Editing a nanobody against a Liquorilactobacillus DUF4767 domain-containing protein

The target sequence, possibly a single domain of this protein, is: MSEDILFNPGQAIASSYDYHSAYVAAQIYHQKSNHELLLVKDKNDKKMYYVFDSASLENHSQLNQKFQLIKRI

The starting nanobody is: QVQLQESGGGLVQAGGSLRLSCAASAADIRNYIMGWYRQAPGKERAAAAAADKDGVTYAADSVKGRFTISRDNAKNTVYLQMNSLKPEDTAVYYCAAFRISRFFRPYWGQGTQVTVSS

The site combines a helical face, from target His20 to Lys32, with a strand from Ile13 to Ser16 and nearby Pro9, Gly10, Asp18 and Met48. The nanobody's framework and CDR2 lie along the helix, while CDR3 hydrogen-bonds to the strand's backbone. All structures and binding effects described here are computed predictions, not measurements. Numbering runs sequentially along each chain, and residues belong to the nanobody unless assigned to the target. Each round edits the template, the best design so far.

The first round puts leucine in place of Ile33, glycine in place of Ala50 and glutamine in place of Asp52. Ile33 and Asp52 rest on target Ile28, Asp52 forms a salt bridge with target Lys32, and Ala50 grazes target Val24. The variant ranks far worse and cannot be placed reliably on the target. Losing the charge pair may contribute, though the edits cannot be separated.

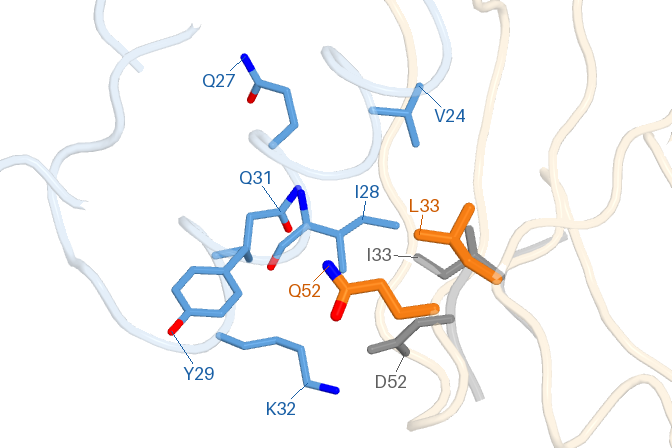
Gln52 and Leu33, overlaid on the template's pose near target Ile28 and Lys32, with old side chains gray, new ones orange and target residues blue. Each close-up shows one of several predicted models, with close polar atoms joined by dashes; only those that persist from model to model count as bonds in the text.

Next come phenylalanine in place of Ser101 and glycine in place of Phe104, both in CDR3. Both old residues bond to the backbone of target Ser15, and Phe104 also lies against target Ala14, Ser15, Ser16, Ser21 and Ala25. The result is a poorer predicted binder. Phe101 reaches target Ile13, but Gly104 makes little contact, and both positions, along with Arg102, lose their bonds to the strand. The loop has probably lost an anchor.

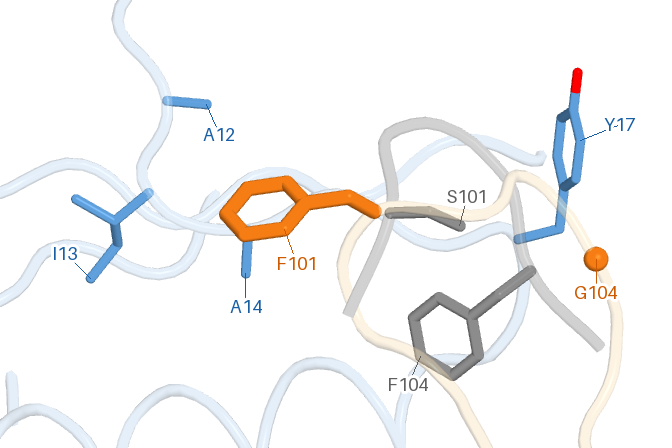
Gly104 and Phe101 near target Ile13, Ala14 and Tyr17, with the old binder overlaid on the new pose.

Round three has threonine in place of Asp28, glycine in place of Ser101 and methionine in place of Phe104. Asp28, in CDR1, has no lasting contact, while the other two hold the strand. The combination is predicted to improve binding and becomes the template. Met104 keeps most of the ring's packing, Gly101 keeps the backbone bond, and Phe103 now also bonds to target Ser15. A flexible hydrophobic chain may let the loop settle against the strand, but no single edit can take the credit.

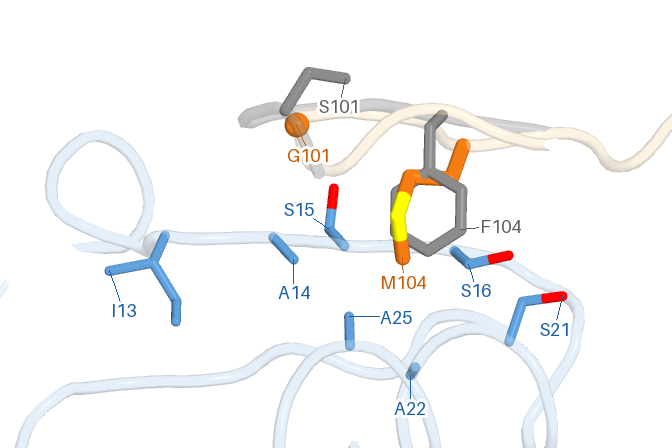
Met104 and Gly101 beside target Ala14, Ser15, Ser21 and Ala25.

Isoleucine in place of Phe98, which covers target Ser21 and Val24, is then paired with lysine in place of strand-bound Gly101. Predicted binding is essentially unchanged, and the template stays. Ile98 covers the same residues and Lys101 keeps the backbone bond, suggesting that neither an aromatic ring at 98 nor glycine at 101 is essential.

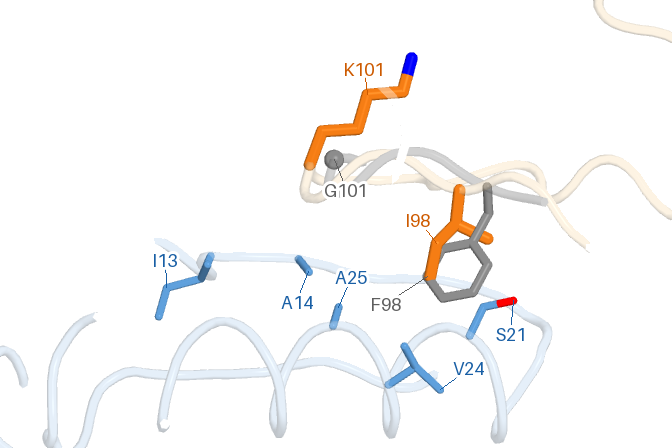
Ile98 and Lys101 near target Ile13, Ala14, Ser21 and Val24.

Round five tests valine in place of Ile100, a CDR3 residue resting on target Ala25. It ranks about level with the template, which is retained. The shorter side chain only brushes target Ile13, Ala14 and Ala25, so close packing here seems to add little.

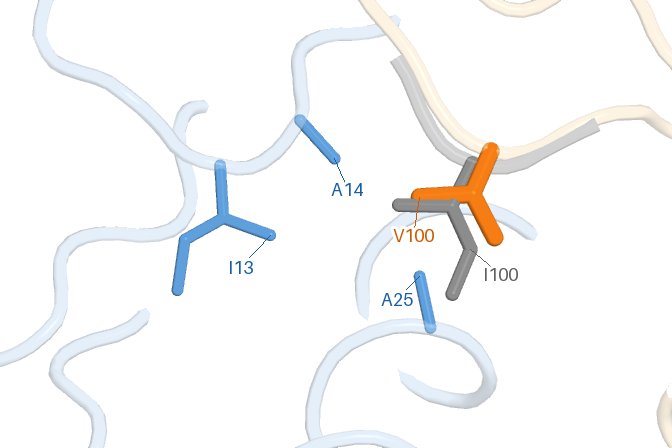
Val100 beside target Ile13, Ala14 and Ala25.

Methionine in place of Ala50 follows, with aspartate in place of Gly101. Ala50 lightly touches target Val24 and Ile28, and Gly101 bonds to target Ser15. This pair is expected to hurt greatly, and no dependable pose emerges. Methionine may crowd the helix, or aspartate may bring a charge too near the strand's nonpolar side chains.

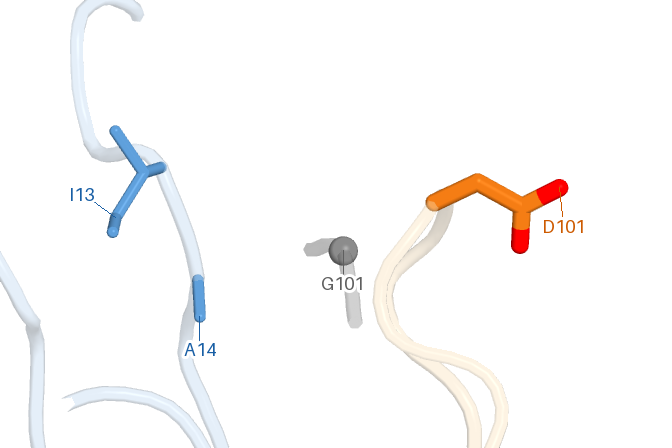
Asp101, overlaid on the template's pose near target Ile13 and Ala14.

Round seven makes one edit, glycine in place of Met104, whose side chain sits among target Ala14, Ser16, Ser21 and Ala25. The design ranks worse. Gly104 barely reaches the target, and both it and Phe103 lose their backbone pairing with target Ser15. Filling the space between strand and helix evidently supports that pairing, which could also explain round two.

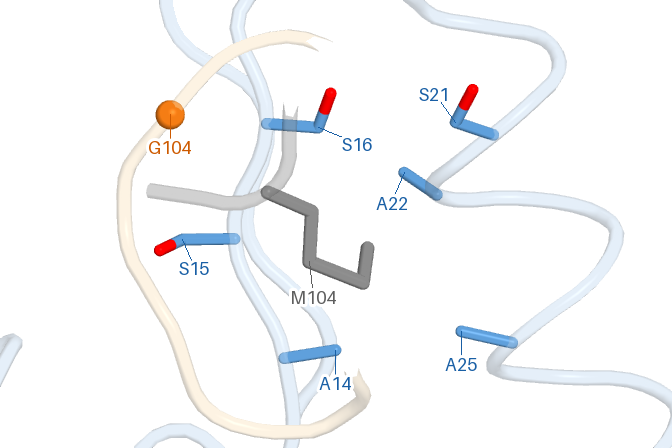
Gly104 facing target Ala14, Ser16, Ser21 and Ala25.

Round eight combines tryptophan in place of Ile33, glutamine in place of Asp54 and glutamine in place of Tyr58. Ile33 skims target Val24 and Ile28, Asp54 pairs with target Lys32, and Tyr58 leans on target Tyr23 and Gln27. The variant is a much poorer predicted binder, with no trustworthy pose. Added bulk, a lost charge and a lost ring are all plausible causes.

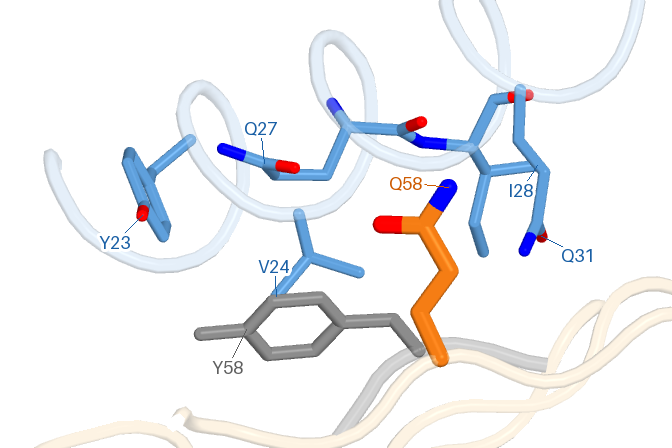
Gln58, overlaid on the template's pose near target Tyr23, Val24 and Gln27.

Isoleucine in place of Pro106 then alters a CDR3 residue that lies against target Asp18. This edit is expected to help, and it joins the template. Ile106 contacts target Ser21 instead, while Tyr37 regains a hydrogen bond to that serine and Tyr58 returns to target Val24. A compact branched side chain appears to seat the nanobody better on the helix.

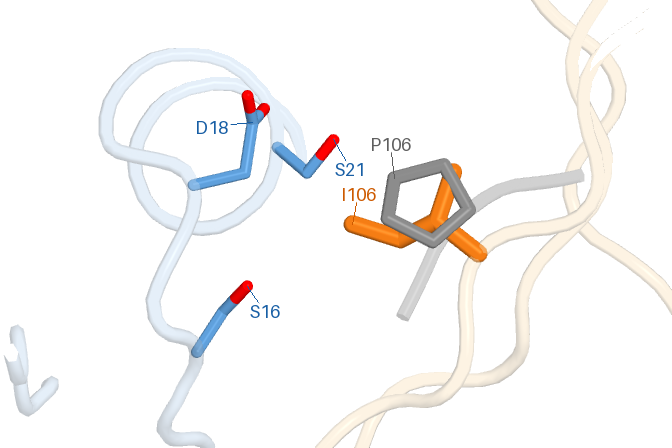
Ile106 near target Ser16, Asp18 and Ser21.

Round ten puts tyrosine in place of Ile106, the new neighbor of target Ser21. The design ranks far worse. Tyr106 lies against target Asp18, and the hydrogen bond from Tyr37 moves from target Ser21 to the backbone of target His20. The ring is probably too large for the spot isoleucine occupies.

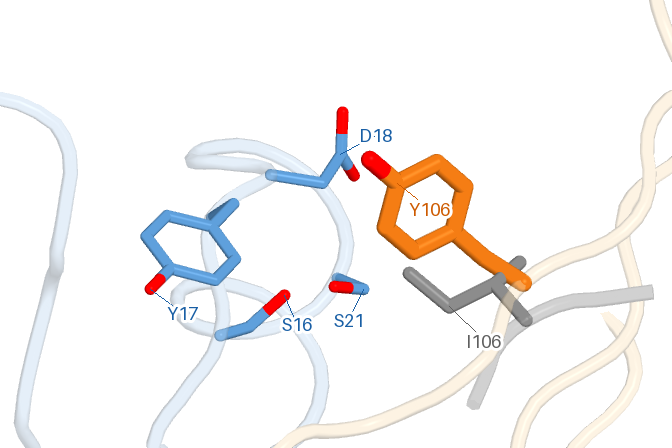
Tyr106 near target Tyr17, Asp18 and Ser21.

Threonine in place of Phe98 next changes the residue covering target Ser21 and Val24. It is predicted to impair binding. Thr98 still touches the serine but no longer the valine, and Tyr37 again loses its bond to the serine. Since isoleucine was tolerated, the position seems to need a sizeable nonpolar group.

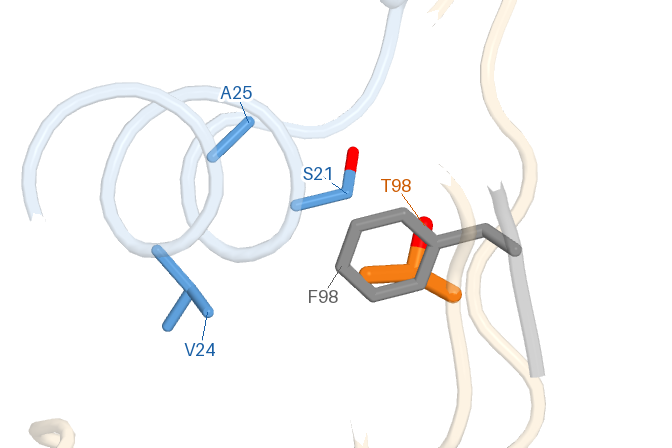
Thr98 facing target Ser21, Val24 and Ala25.

Round twelve joins phenylalanine in place of Met104 with tyrosine in place of Ile106. Both old side chains touch target Ser21, and Met104 also meets target Ser16 and Ala25. A much poorer predicted binder results, and its pose is uncertain. Tyr106 is costly by itself, so little can be concluded about Phe104.

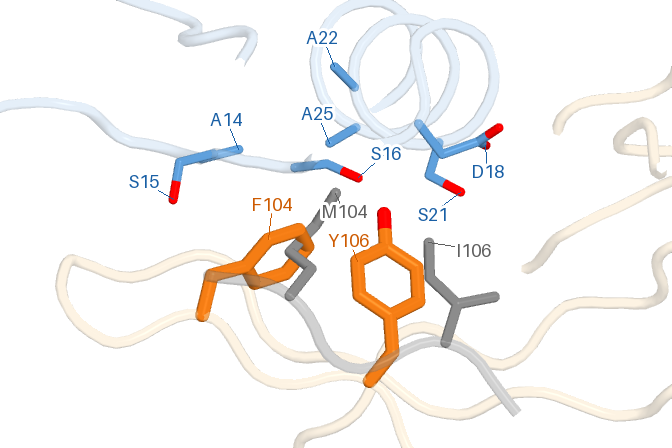
Phe104 and Tyr106 near target Ser16, Asp18, Ser21 and Ala25.

Valine in place of Ala50 and phenylalanine in place of Ile106 then change a light contact with target Val24 and Ile28 and a closer one with target Ser21. Together they rank far worse. Val50 presses on target Val24 and Phe106 stays on target Ser21, but Ile33 loses target Ile28, and Tyr37 loses both its packing on target His20 and its bond to the serine. Extra bulk at either position may shift the nanobody along the helix.

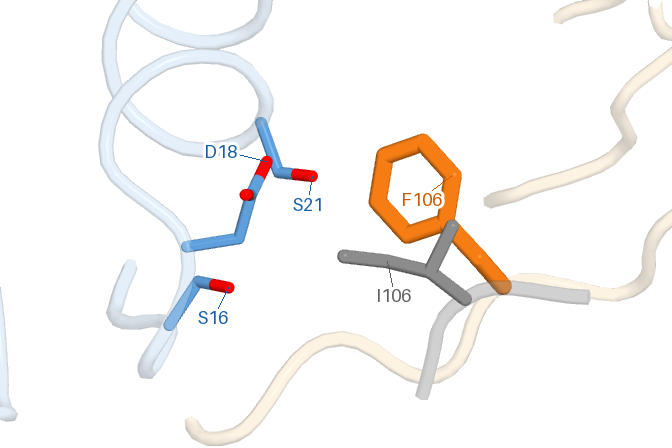
Phe106 near target Ser16, Asp18 and Ser21.

Round fourteen places arginine in place of Phe98, over target Ser21 and Val24. This is predicted to impair binding severely, and no convincing pose is found. Burying a long, charged side chain against a valine, with no acidic partner among the old contacts, is the likely problem.

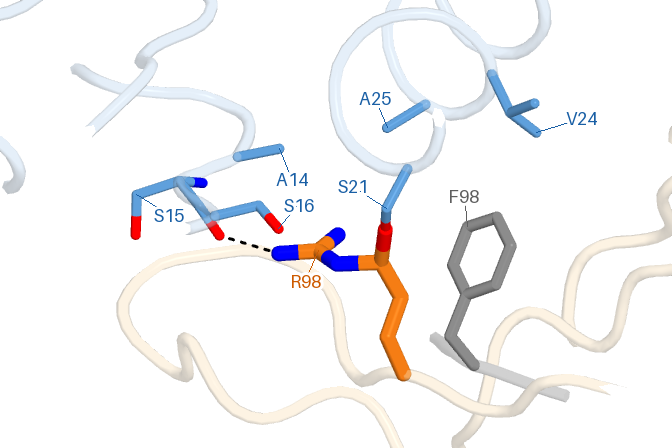
Arg98 near target Ser21, Val24 and Ala25.

Leucine in place of Gly101 comes next, with tyrosine in place of Phe103. Both old residues bond to target Ser15, and Phe103 also rests on target Met48. The ranking hardly moves, so the template is kept. Both new residues make only glancing contact, but Arg102 gains a backbone bond to target Ile13 and Ile100 reaches target Tyr29, which may offset the losses.

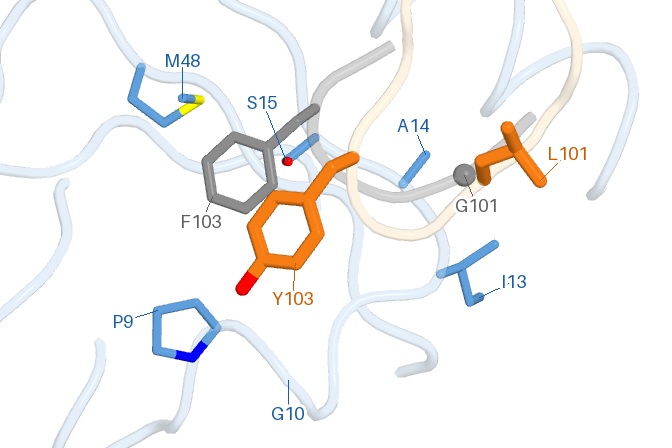
Tyr103 and Leu101 near target Pro9, Ile13, Ser15 and Met48.

Round sixteen has threonine in place of Ala50, at the edge of target Val24 and Ile28, and serine in place of Arg102, which lies against target Gly10. The pair is expected to hurt badly and yields no reliable pose. Every replacement of Ala50 so far belongs to a far poorer design, hinting at a close fit there, although each came with other edits.

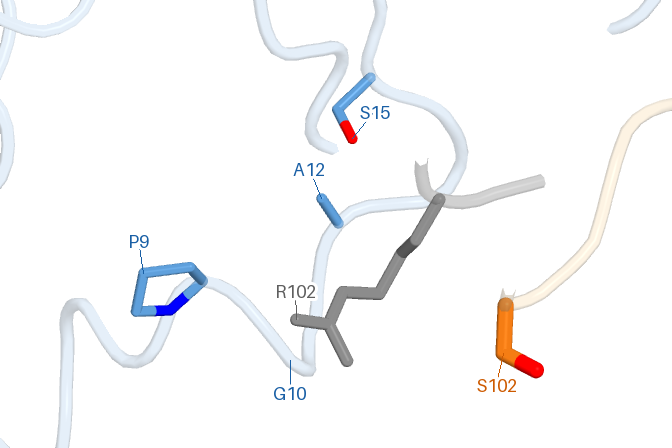
Ser102, overlaid on the template's pose near target Pro9, Gly10 and Ala12.

Valine in place of Ile33 and proline in place of Arg102 then change residues resting on target Ile28 and Gly10, respectively. The variant is a better predicted binder and becomes the template. Both contacts survive, Ile100 gains target Ile28, and Gly101 adds a backbone bond to target Ile13. Proline may stiffen the loop in a shape suited to the strand, or valine may leave room beside the helix; neither is tested alone.

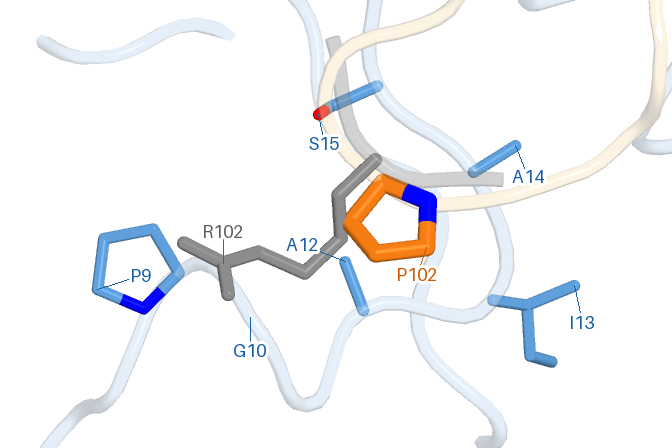
Pro102 near target Pro9, Gly10 and Ile13.

Round eighteen puts leucine in place of Val56 and phenylalanine in place of Tyr58, both in CDR2. Val56 touches target Gln31 and Lys32, and Tyr58 covers target Tyr23, Val24 and Gln27. The design ranks worse. Those contacts persist and Leu56 adds target Ile28, while Pro102 slips off target Gly10. These small shifts do not clearly explain the result.

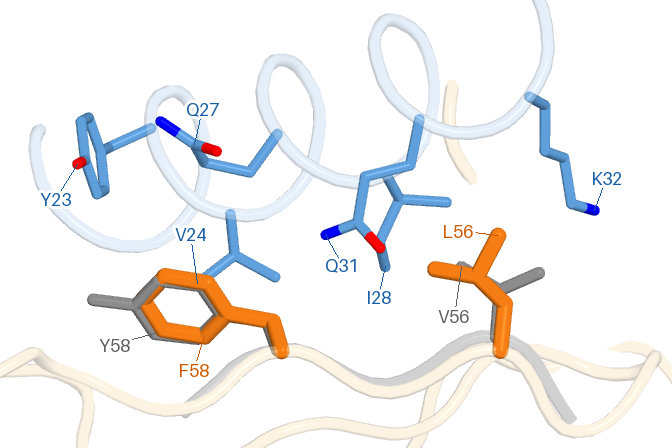
Phe58 and Leu56 along target Tyr23, Gln27, Ile28, Gln31 and Lys32.

The best design is therefore that of round seventeen, carrying Thr28, Val33, Gly101, Pro102, Met104 and Ile106. It ranks far better than the starting nanobody, and its interface is predicted with confidence. Its sequence is: QVQLQESGGGLVQAGGSLRLSCAASAATIRNYVMGWYRQAPGKERAAAAAADKDGVTYAADSVKGRFTISRDNAKNTVYLQMNSLKPEDTAVYYCAAFRIGPFMRIYWGQGTQVTVSS

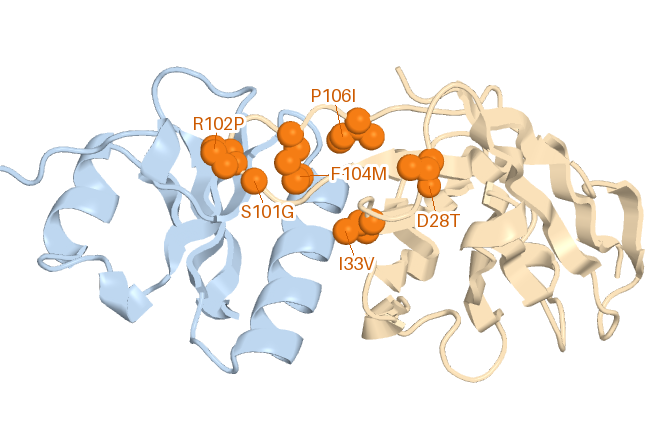
The final complex, with the target pale blue, the nanobody pale orange and side chains that differ from the start as orange spheres.

The predictions favor a binder that pairs its CDR3 backbone with target Ile13 and Ser15 while covering the adjacent helix with nonpolar side chains. The clearest preferences are a space-filling hydrophobic residue such as methionine at 104, a branched aliphatic one at 106 against target Ser21, and phenylalanine or isoleucine at 98 over target Val24. Positions 100 and 101 allow more variety. With less direct evidence, the predictions favor valine at 33, alanine at 50 and proline at 102, along with Tyr37 at target His20 and Ser21, Val56 and Tyr58 along the helix, and Asp52 and Asp54 facing target Lys32. They argue against glycine at 104, aromatic rings at 106, and polar or charged residues at 98.